The target is a phage tail assembly protein from Pseudomonadota, possibly a single domain of it. Its site combines several helical stretches with the C-terminal tail, and the binder is an antibody Fv. Every structure and binding verdict here comes from computation, with nothing measured.

Target: MTKPIKQIASVTLEAPVIRGEQTIEVVELRRPQAGELRGLSLSDLLNMEVTAVIKLLPRISTPALLEQEVAALEPQDLVSIAAEIAGFLLPKSALEAGFQTA

Starting Fv: VH: DVKLQESGGGSVKLGGSLKLSCVVSGFTFRFKTMSWVRQTPEKRLELVAVINHDGDKKYYPDNVKGRFTISRDNAENTLYLQMSSLKSEDTALYYCARSRGPFTATDYWGQGTSVTVSS VL: DIQLTQSPASLAVSLGQRATISCRASQSITYLGLDFLHWYQHKPGQPPKLLIKYANELESGVPARFSGSGSGTDFTLNIHPVEEEDTATYYCQHSLYLPFTFGGGTKLEIK

Modelled complex:
């Protein structure tokens, strides 16, 4: 049996997002649909361009983050999120043939 | 200014071992995918190893798998390549290389460190 | 593994003219409309330098006389007008499926 396509990824934030009395420590990301990529370039997302990630993340995150919250994420959290997004965008065969867990 | 400085190259006998280092500056090392690329005496470029930003994913092509280990120390801004069971075809100029993520272009290269494997 | 075949292996071009370098992949490196083909310049005594990413995206700081085109399996690097500082070996590389491989290189000389 082929493995199911990954639909959801979770990122635990090094620096949680504080929203009033709410604390967001884990952000779930879902695989973007074509409409959610509107106005964004694949190359920008693969290169982890901050502006592209800031625009995409509110569309695919649970809880849904605001652009200003994404813009204020610690850089290491942004890199972790962007890496998961890149994993959603590439063909399964490119990912499975590639990297091995250290 | 982005700088990648390789070291540790030299001459080694067949079957020997050698450890290469690459010290970086001018960018946030822990955010970048790193690789080793070698240039053979015939001037061909070959990927040798890749390591992701936090070091938990690595890739080796078949011709070095099991003999070479890529690693990184993000606190010391240093990339490593441990080479063992060296063969004559491993003779090359070894480049430290940076990219923004997996599957992206290599945007900065070092000047390389030379490895010669002799019988 | 995907093989990249560059042609010609070397060329000499008069100052101010056009240099055209070809890279052919053994299978398509296009995915979702993006071409995972990159071009590098390697001058003697210097590290390699990225010129073009994703077939046609010029890297920041690279002069506009460099351009790339192509899709699927056939790609081209153009240099126009050629200047004396362009003496170098040029390599293509793909980054879609591991291992990422390089072309054999094209040596450009200015007459």
């Amino acid at each position: 049996m082929t493995k199911p396509i990954k639909q959801i990824a979770s990122v635990t934030l090094e620096a949680p997002v504080i929203r009033g009395e709410q604390t967001i420590e884990v952000v779930e990301l879902r695989r973007p649909q074509a409409g959610e990529l509107r106005g964004l370039s694949l190359s920008d997302l693969l290169n982890m361009e901050v502006t592209a990630v800031i625009k995409l993340l509110p569309r695919i995150s649970t809880p849904a983050l605001l652009e200003q919250e994404v813009a204020a994420l610690e850089p290491q959290d942004l890199v972790s999120i962007a890496a998961e997004i890149a994993g959603f965008l590439l063909p399964k065969s490119a990912l499975e043939a590639g990297f091995q867990t250290a | 200014d982005v700088k990648l400085q390789e070291s540790g190259g030299g001459s080694v006998k067949l079957g020997g071992s050698l450890k290469l280092s690459c010290v970086v500056s001018g960018f946030t090392f822990r955010f970048k995918t790193m690789s080793w690329v070698r240039q053979t005496p015939e001037k061909r470029l070959e990927l040798v190893a890749v390591i992701n930003h936090d070091g938990d994913k690595k890739y080796y092509p078949d011709n070095v798998k099991g003999r070479f280990t890529i690693s990184r120390d993000n606190a010391e801004n240093t990339l490593y390549l441990q080479m063992s069971s060296l063969k004559s075809e491993d003779t090359a100029l070894y480049y430290c290389a940076r990219s923004r993520g997996p599957f992206t272009a290599t945007d900065y290269w070092g000047q390389g460190t030379s490895v010669t494997v002799s019988s | 593994d995907i093989q990249l075949t560059q042609s010609p292996a070397s060329l000499a071009v008069s100052l101010g003219q056009r240099a055209t370098i070809s890279c052919r992949a053994s299978q398509s490196i296009t995915y979702l409309g993006l071409d995972f083909l990159h071009w590098y310049q390697h001058k003697p005594g210097q590290p390699p330098k990225l010129l073009i990413k994703y077939a046609n995206e010029l890297e920041s700081g690279v002069p506009a006389r460099f351009s790339g085109s192509g899709s699927g399996t056939d790609f081209t690097l153009n240099i126009h007008p050629v200047e004396e500082e362009d003496t170098a070996t040029y390599y293509c590389q793909h980054s879609l499926y591991l291992p990422f491989t390089f072309g054999g290189g094209t040596k450009l000389e200015i007459k």

Binder residues are marked HC (heavy chain) or LC (light chain), and unmarked residues are the target's. Numbering is sequential along each chain. The site takes in a helical patch from L42 to N47, another from P75 to A83, the stretch from L89 to A94, and the tail from A97 to A102.

The first mutant is LC L96->F, in CDR-L3, where leucine rests against P91. It should bind about as well as the starting design, which remains the current lead. Phenylalanine also rests on P91, while LC F36 loses L90, so the ring seems to bring no net gain.

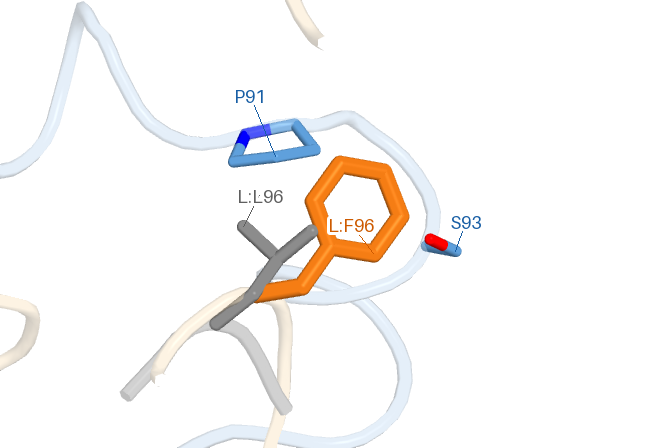
LC L96->F beside P91 and S93, with the old side chain gray, the new one orange and target residues blue. Here and below, any dashes link polar atoms that lie close in one sampled model; only those that persist from model to model count as bonds in the text.

LC L34->Y replaces a CDR-L1 leucine lying against L42 and S43. Predicted recognition is poorer than in the current lead. No reliable pose emerges, so crowding of the helix by the larger ring is only a guess.

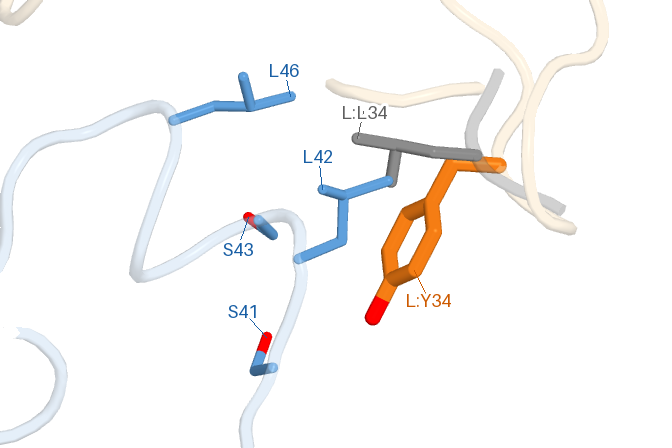
LC L34->Y with target S41, L42, S43 and L46.

HC A105->Q changes a CDR-H3 alanine with no steady target contact. For predicted binding, the swap is highly beneficial, and the mutant becomes the current lead. Glutamine hydrogen-bonds to N47, probably because its amide can reach a polar partner that alanine cannot.

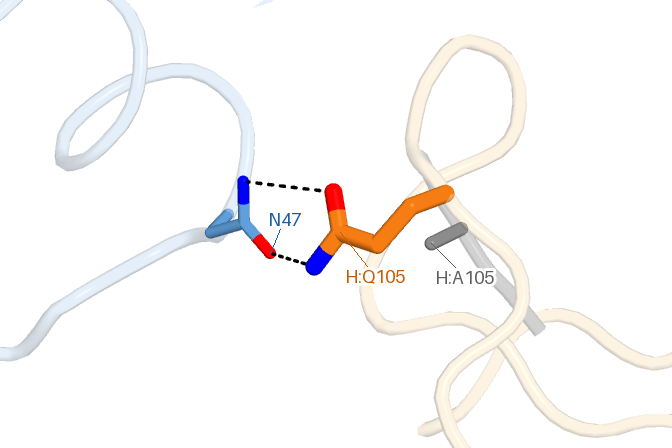
HC A105->Q with target N47.

HC Y59->E alters a CDR-H2 tyrosine that packs against F99. It renders the modelled binder much less sticky than the current lead. Glutamate touches G98 and F99, but HC K58 loses its backbone hydrogen bond to Q100 and its contact with A102. A carboxylate is likely a poor neighbor for the phenyl ring, loosening the tail.

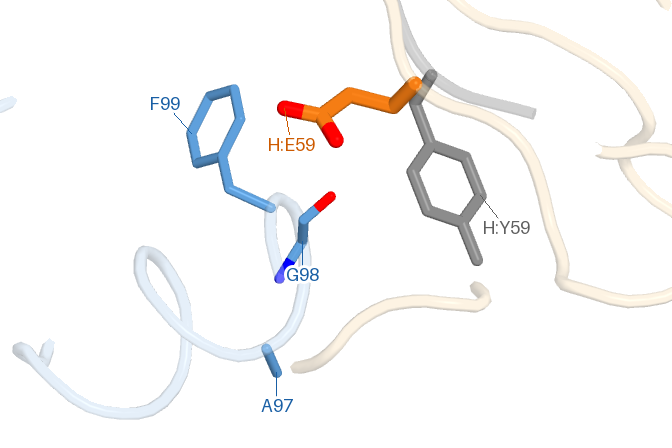
HC Y59->E with target A97, G98 and F99.

The next mutant is HC Y59->S/G101->Y/F103->L with LC L96->F. In the current lead, HC Y59 meets F99, HC G101 grazes L46 and M48, HC F103 covers L90 and F99, and LC L96 meets P91. With these installed, the Fv is expected to be a far inferior binder. It has no dependable pose. Lost aromatic packing or added bulk at the glycine could be responsible, but the effects cannot be separated.

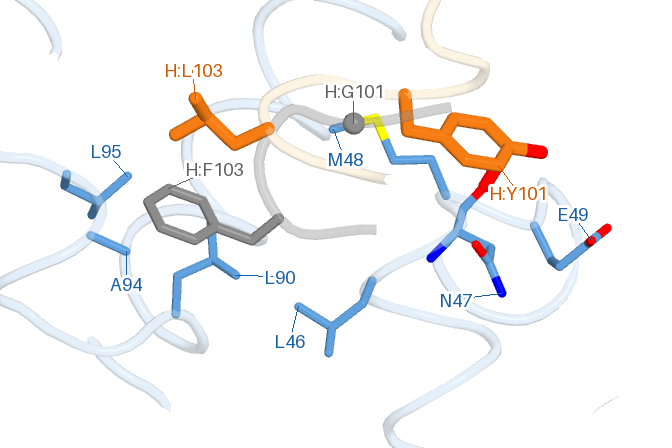
HC F103->L/G101->Y with target L46, N47, M48, E49, L90, A94 and L95.

LC Y31->D replaces the CDR-L1 ring lying across L89, L90 and P91. This mutant is predicted to bind less avidly than the current lead. Aspartate makes no steady contact, LC Y97 leaves P91 and A94, and the HC R100 salt bridge to E49 disappears, although LC Y54 gains a hydrogen bond to N47. A short, charged side chain probably cannot cover this nonpolar patch.

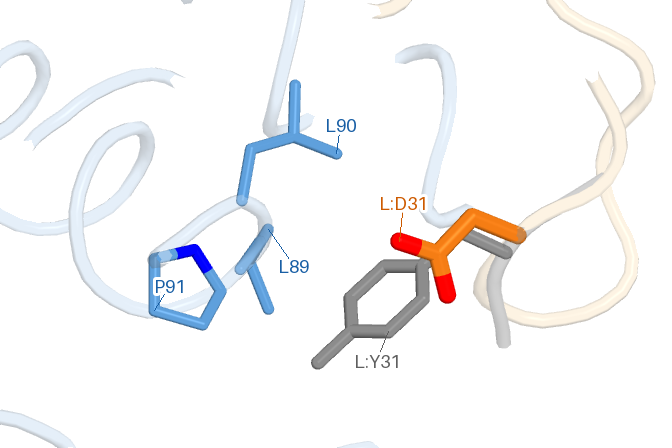
LC Y31->D with target L89, L90 and P91.

HC D56->N/F103->V is combined with LC Y31->M/L98->V. Beforehand, HC D56 bonds backbone to backbone with A102, HC F103 and LC L98 both touch F99, and LC Y31 spans L89 to P91. Computed recognition is far poorer than in the current lead. Asparagine keeps the backbone bond and methionine keeps L90 and P91, but neither valine reaches F99, and HC P102 loses it too. Uncovering F99 is a plausible cause, though no swap is isolated.

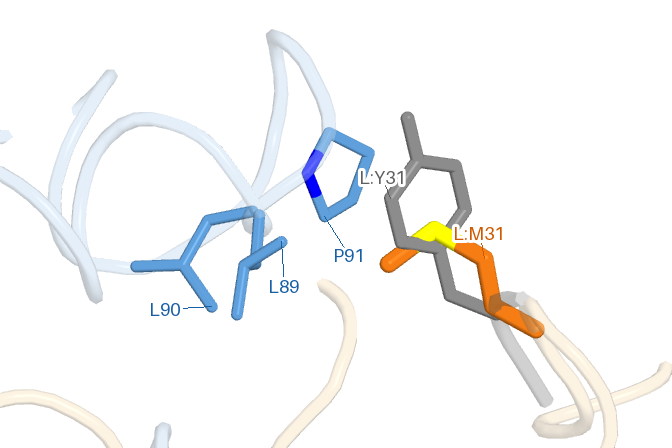
LC Y31->M with target L89, L90 and P91.

LC L34->P returns to the leucine against L42 and S43. For modelled binding, it is detrimental relative to the current lead. Proline holds only L42, while HC K58 slips off A102 and LC Y97 off S93. Together with the tyrosine result, this suggests that leucine's size and shape suit the spot.

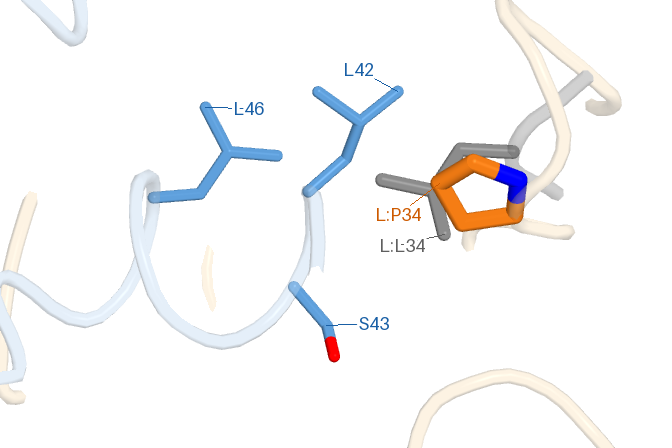
LC L34->P with target L42, S43 and L46.

HC R100->P removes a CDR-H3 arginine that packs on N47 and forms a salt bridge with E49. It makes the binder stickier in the prediction and is carried into the current lead. Proline keeps N47 and gives up the salt bridge. The contacts do not explain the gain, but proline may hold the loop in a favorable shape.

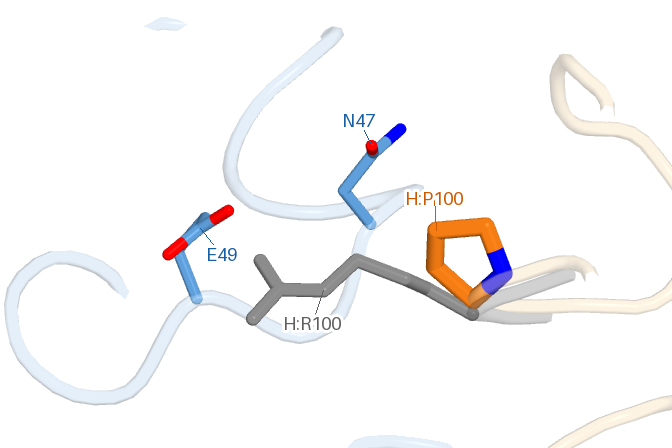
HC R100->P with target N47 and E49.

HC P100->V then replaces that proline beside N47. The Fv is expected to prove a much weaker binder than the current lead. Valine touches N47 and M48, and HC R30 gains a hydrogen bond to Q76, but LC Y31 and LC L32 both lose L89. Unlike arginine or proline, valine branches close to the backbone, which may distort the loop.

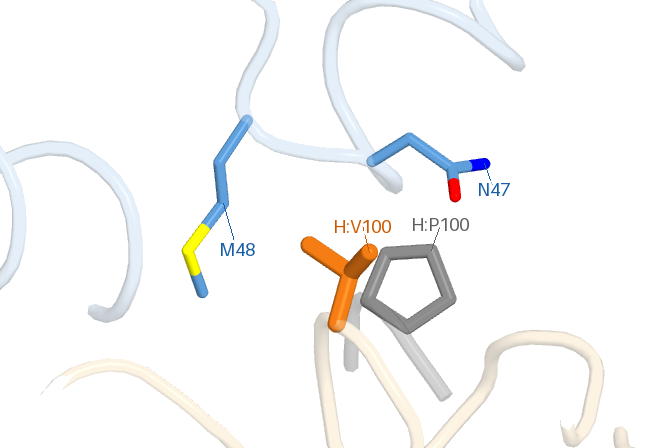
HC P100->V with target N47 and M48.

HC K57->R comes with LC Y31->K/L32->M/L34->H. HC K57 lies against F99, while the CDR-L1 residues cover L89 to P91, L42 and S43. This mutant should bind far less avidly than the current lead. No trustworthy pose is found. Polar groups facing nonpolar patches may be the problem, but no single swap can be blamed.

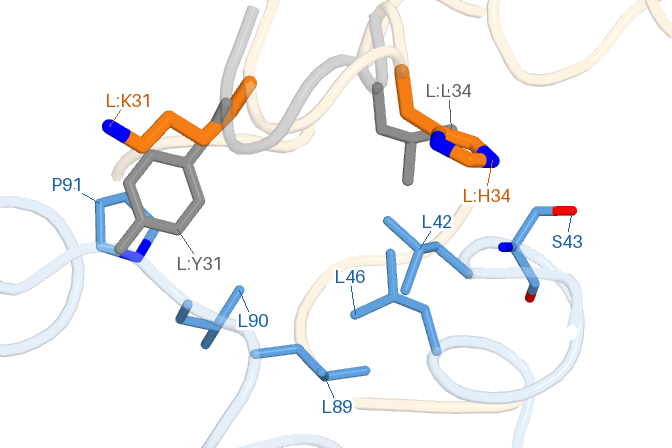
LC L34->H/Y31->K with target L42, S43, L46, L89, L90 and P91.

HC H53->Y/K58->I/P102->L is paired with LC L96->Y. HC H53 only brushes V79, HC K58 bonds to the Q100 backbone and touches A102, HC P102 meets F99, and LC L96 meets P91. Predicted recognition improves, and all four swaps enter the current lead. HC Y53 packs on V79 and A83, HC I58 adds packing on Q100, and the other two keep their partners. The backbone bond to A102 shifts from HC D56 to HC G55. Broader nonpolar contact may explain the gain, but the credit belongs to the set.

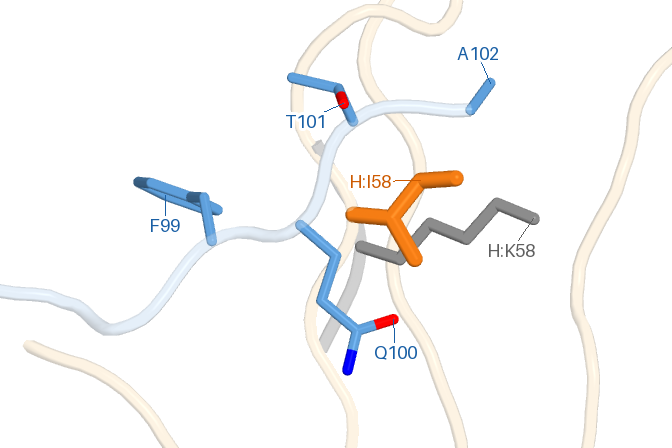
HC K58->I with target F99, Q100, T101 and A102.

LC Y31->H again changes the ring over L89, L90 and P91. For computed binding it is roughly neutral, and the current lead keeps tyrosine. Histidine loses L89 but packs on L90 and P91 and hydrogen-bonds to the L90 backbone. Its flat ring apparently supplies cover that aspartate cannot.

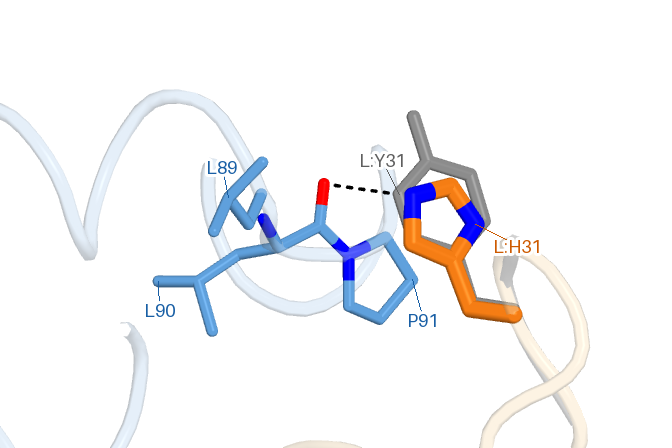
LC Y31->H with target L89, L90 and P91.

HC Y53->H/L102->F/F103->R is joined by LC Y96->N. The outgoing residues touch, in order, V79 and A83; F99; L90, A94 and F99; and P91. The set leaves the modelled binder far less sticky than the current lead. HC F102 keeps F99, but histidine retains only V79, arginine retains only L90, and asparagine leaves P91. HC Y59 also loses F99. Thinner nonpolar packing is the likely shared cause.

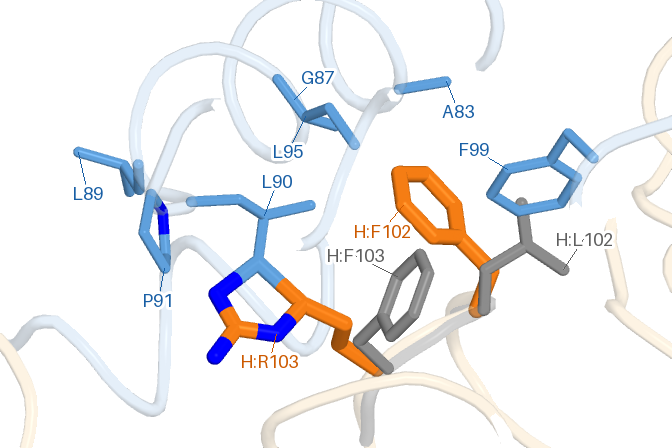
HC F103->R/L102->F with target A83, G87, L89, L90, P91, L95 and F99.

HC G101->K puts a side chain on the CDR-H3 glycine that skims M48. With it installed, the Fv is predicted to be far inferior to the current lead. No convincing pose forms. The position may lack room, or the loop may need glycine's backbone freedom.

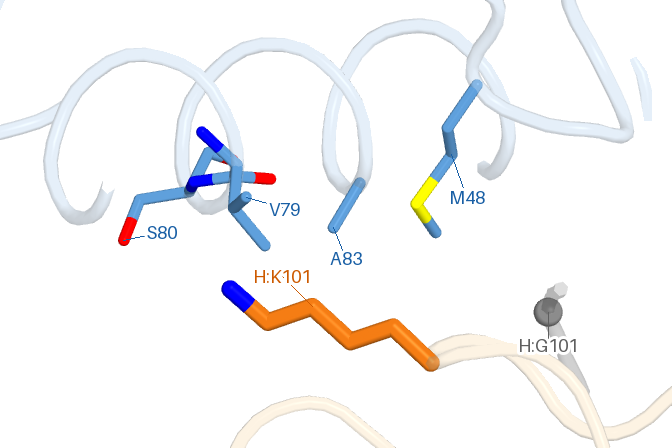
HC G101->K with target M48, V79, S80 and A83.

LC Y54->L changes a CDR-L2 tyrosine that packs on S43, L46 and N47 and hydrogen-bonds to N47. The mutant should bind much as the current lead does, so tyrosine stays. Leucine keeps S43 and L46 but loses N47, while HC T104 picks up L46. This particular hydrogen bond seems dispensable.

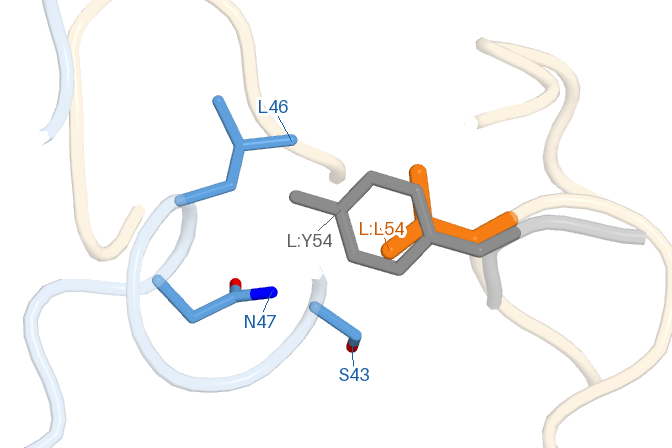
LC Y54->L with target S43, L46 and N47.

The best design overall carries HC H53->Y/K58->I/R100->P/P102->L/A105->Q and LC L96->Y. Its interface is confidently modelled, and it is predicted to bind far better than the starting Fv.

Final Fv: VH: DVKLQESGGGSVKLGGSLKLSCVVSGFTFRFKTMSWVRQTPEKRLELVAVINYDGDKIYYPDNVKGRFTISRDNAENTLYLQMSSLKSEDTALYYCARSPGLFTQTDYWGQGTSVTVSS VL: DIQLTQSPASLAVSLGQRATISCRASQSITYLGLDFLHWYQHKPGQPPKLLIKYANELESGVPARFSGSGSGTDFTLNIHPVEEEDTATYYCQHSYYLPFTFGGGTKLEIK

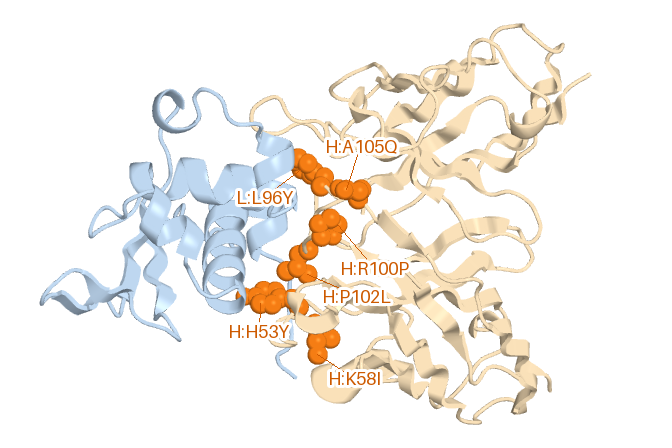
The whole final complex, with the target pale blue, the binder pale orange and side chains that differ from the start as orange spheres.

For this target, the predictions favor broad nonpolar packing with a well-placed polar contact. N47 wants a hydrogen-bonding partner, and HC Q105 is the clearest single gain. F99 is best surrounded by aromatic and aliphatic side chains, notably HC Y59 and HC F103, while the CDR-H2 backbone pairs with Q100 and A102. L90 and P91 favor a ring at LC 31, either tyrosine or histidine, and the L42 helix favors leucine at LC 34. HC Y53 over V79 and A83 also fits, though it is supported only in combination. In CDR-H3, the models prefer proline at HC 100 and glycine at HC 101, and the E49 salt bridge is expendable. Avoid acidic residues at HC 59 or LC 31, valine at HC 100, bulk at HC 101, and combinations that uncover F99.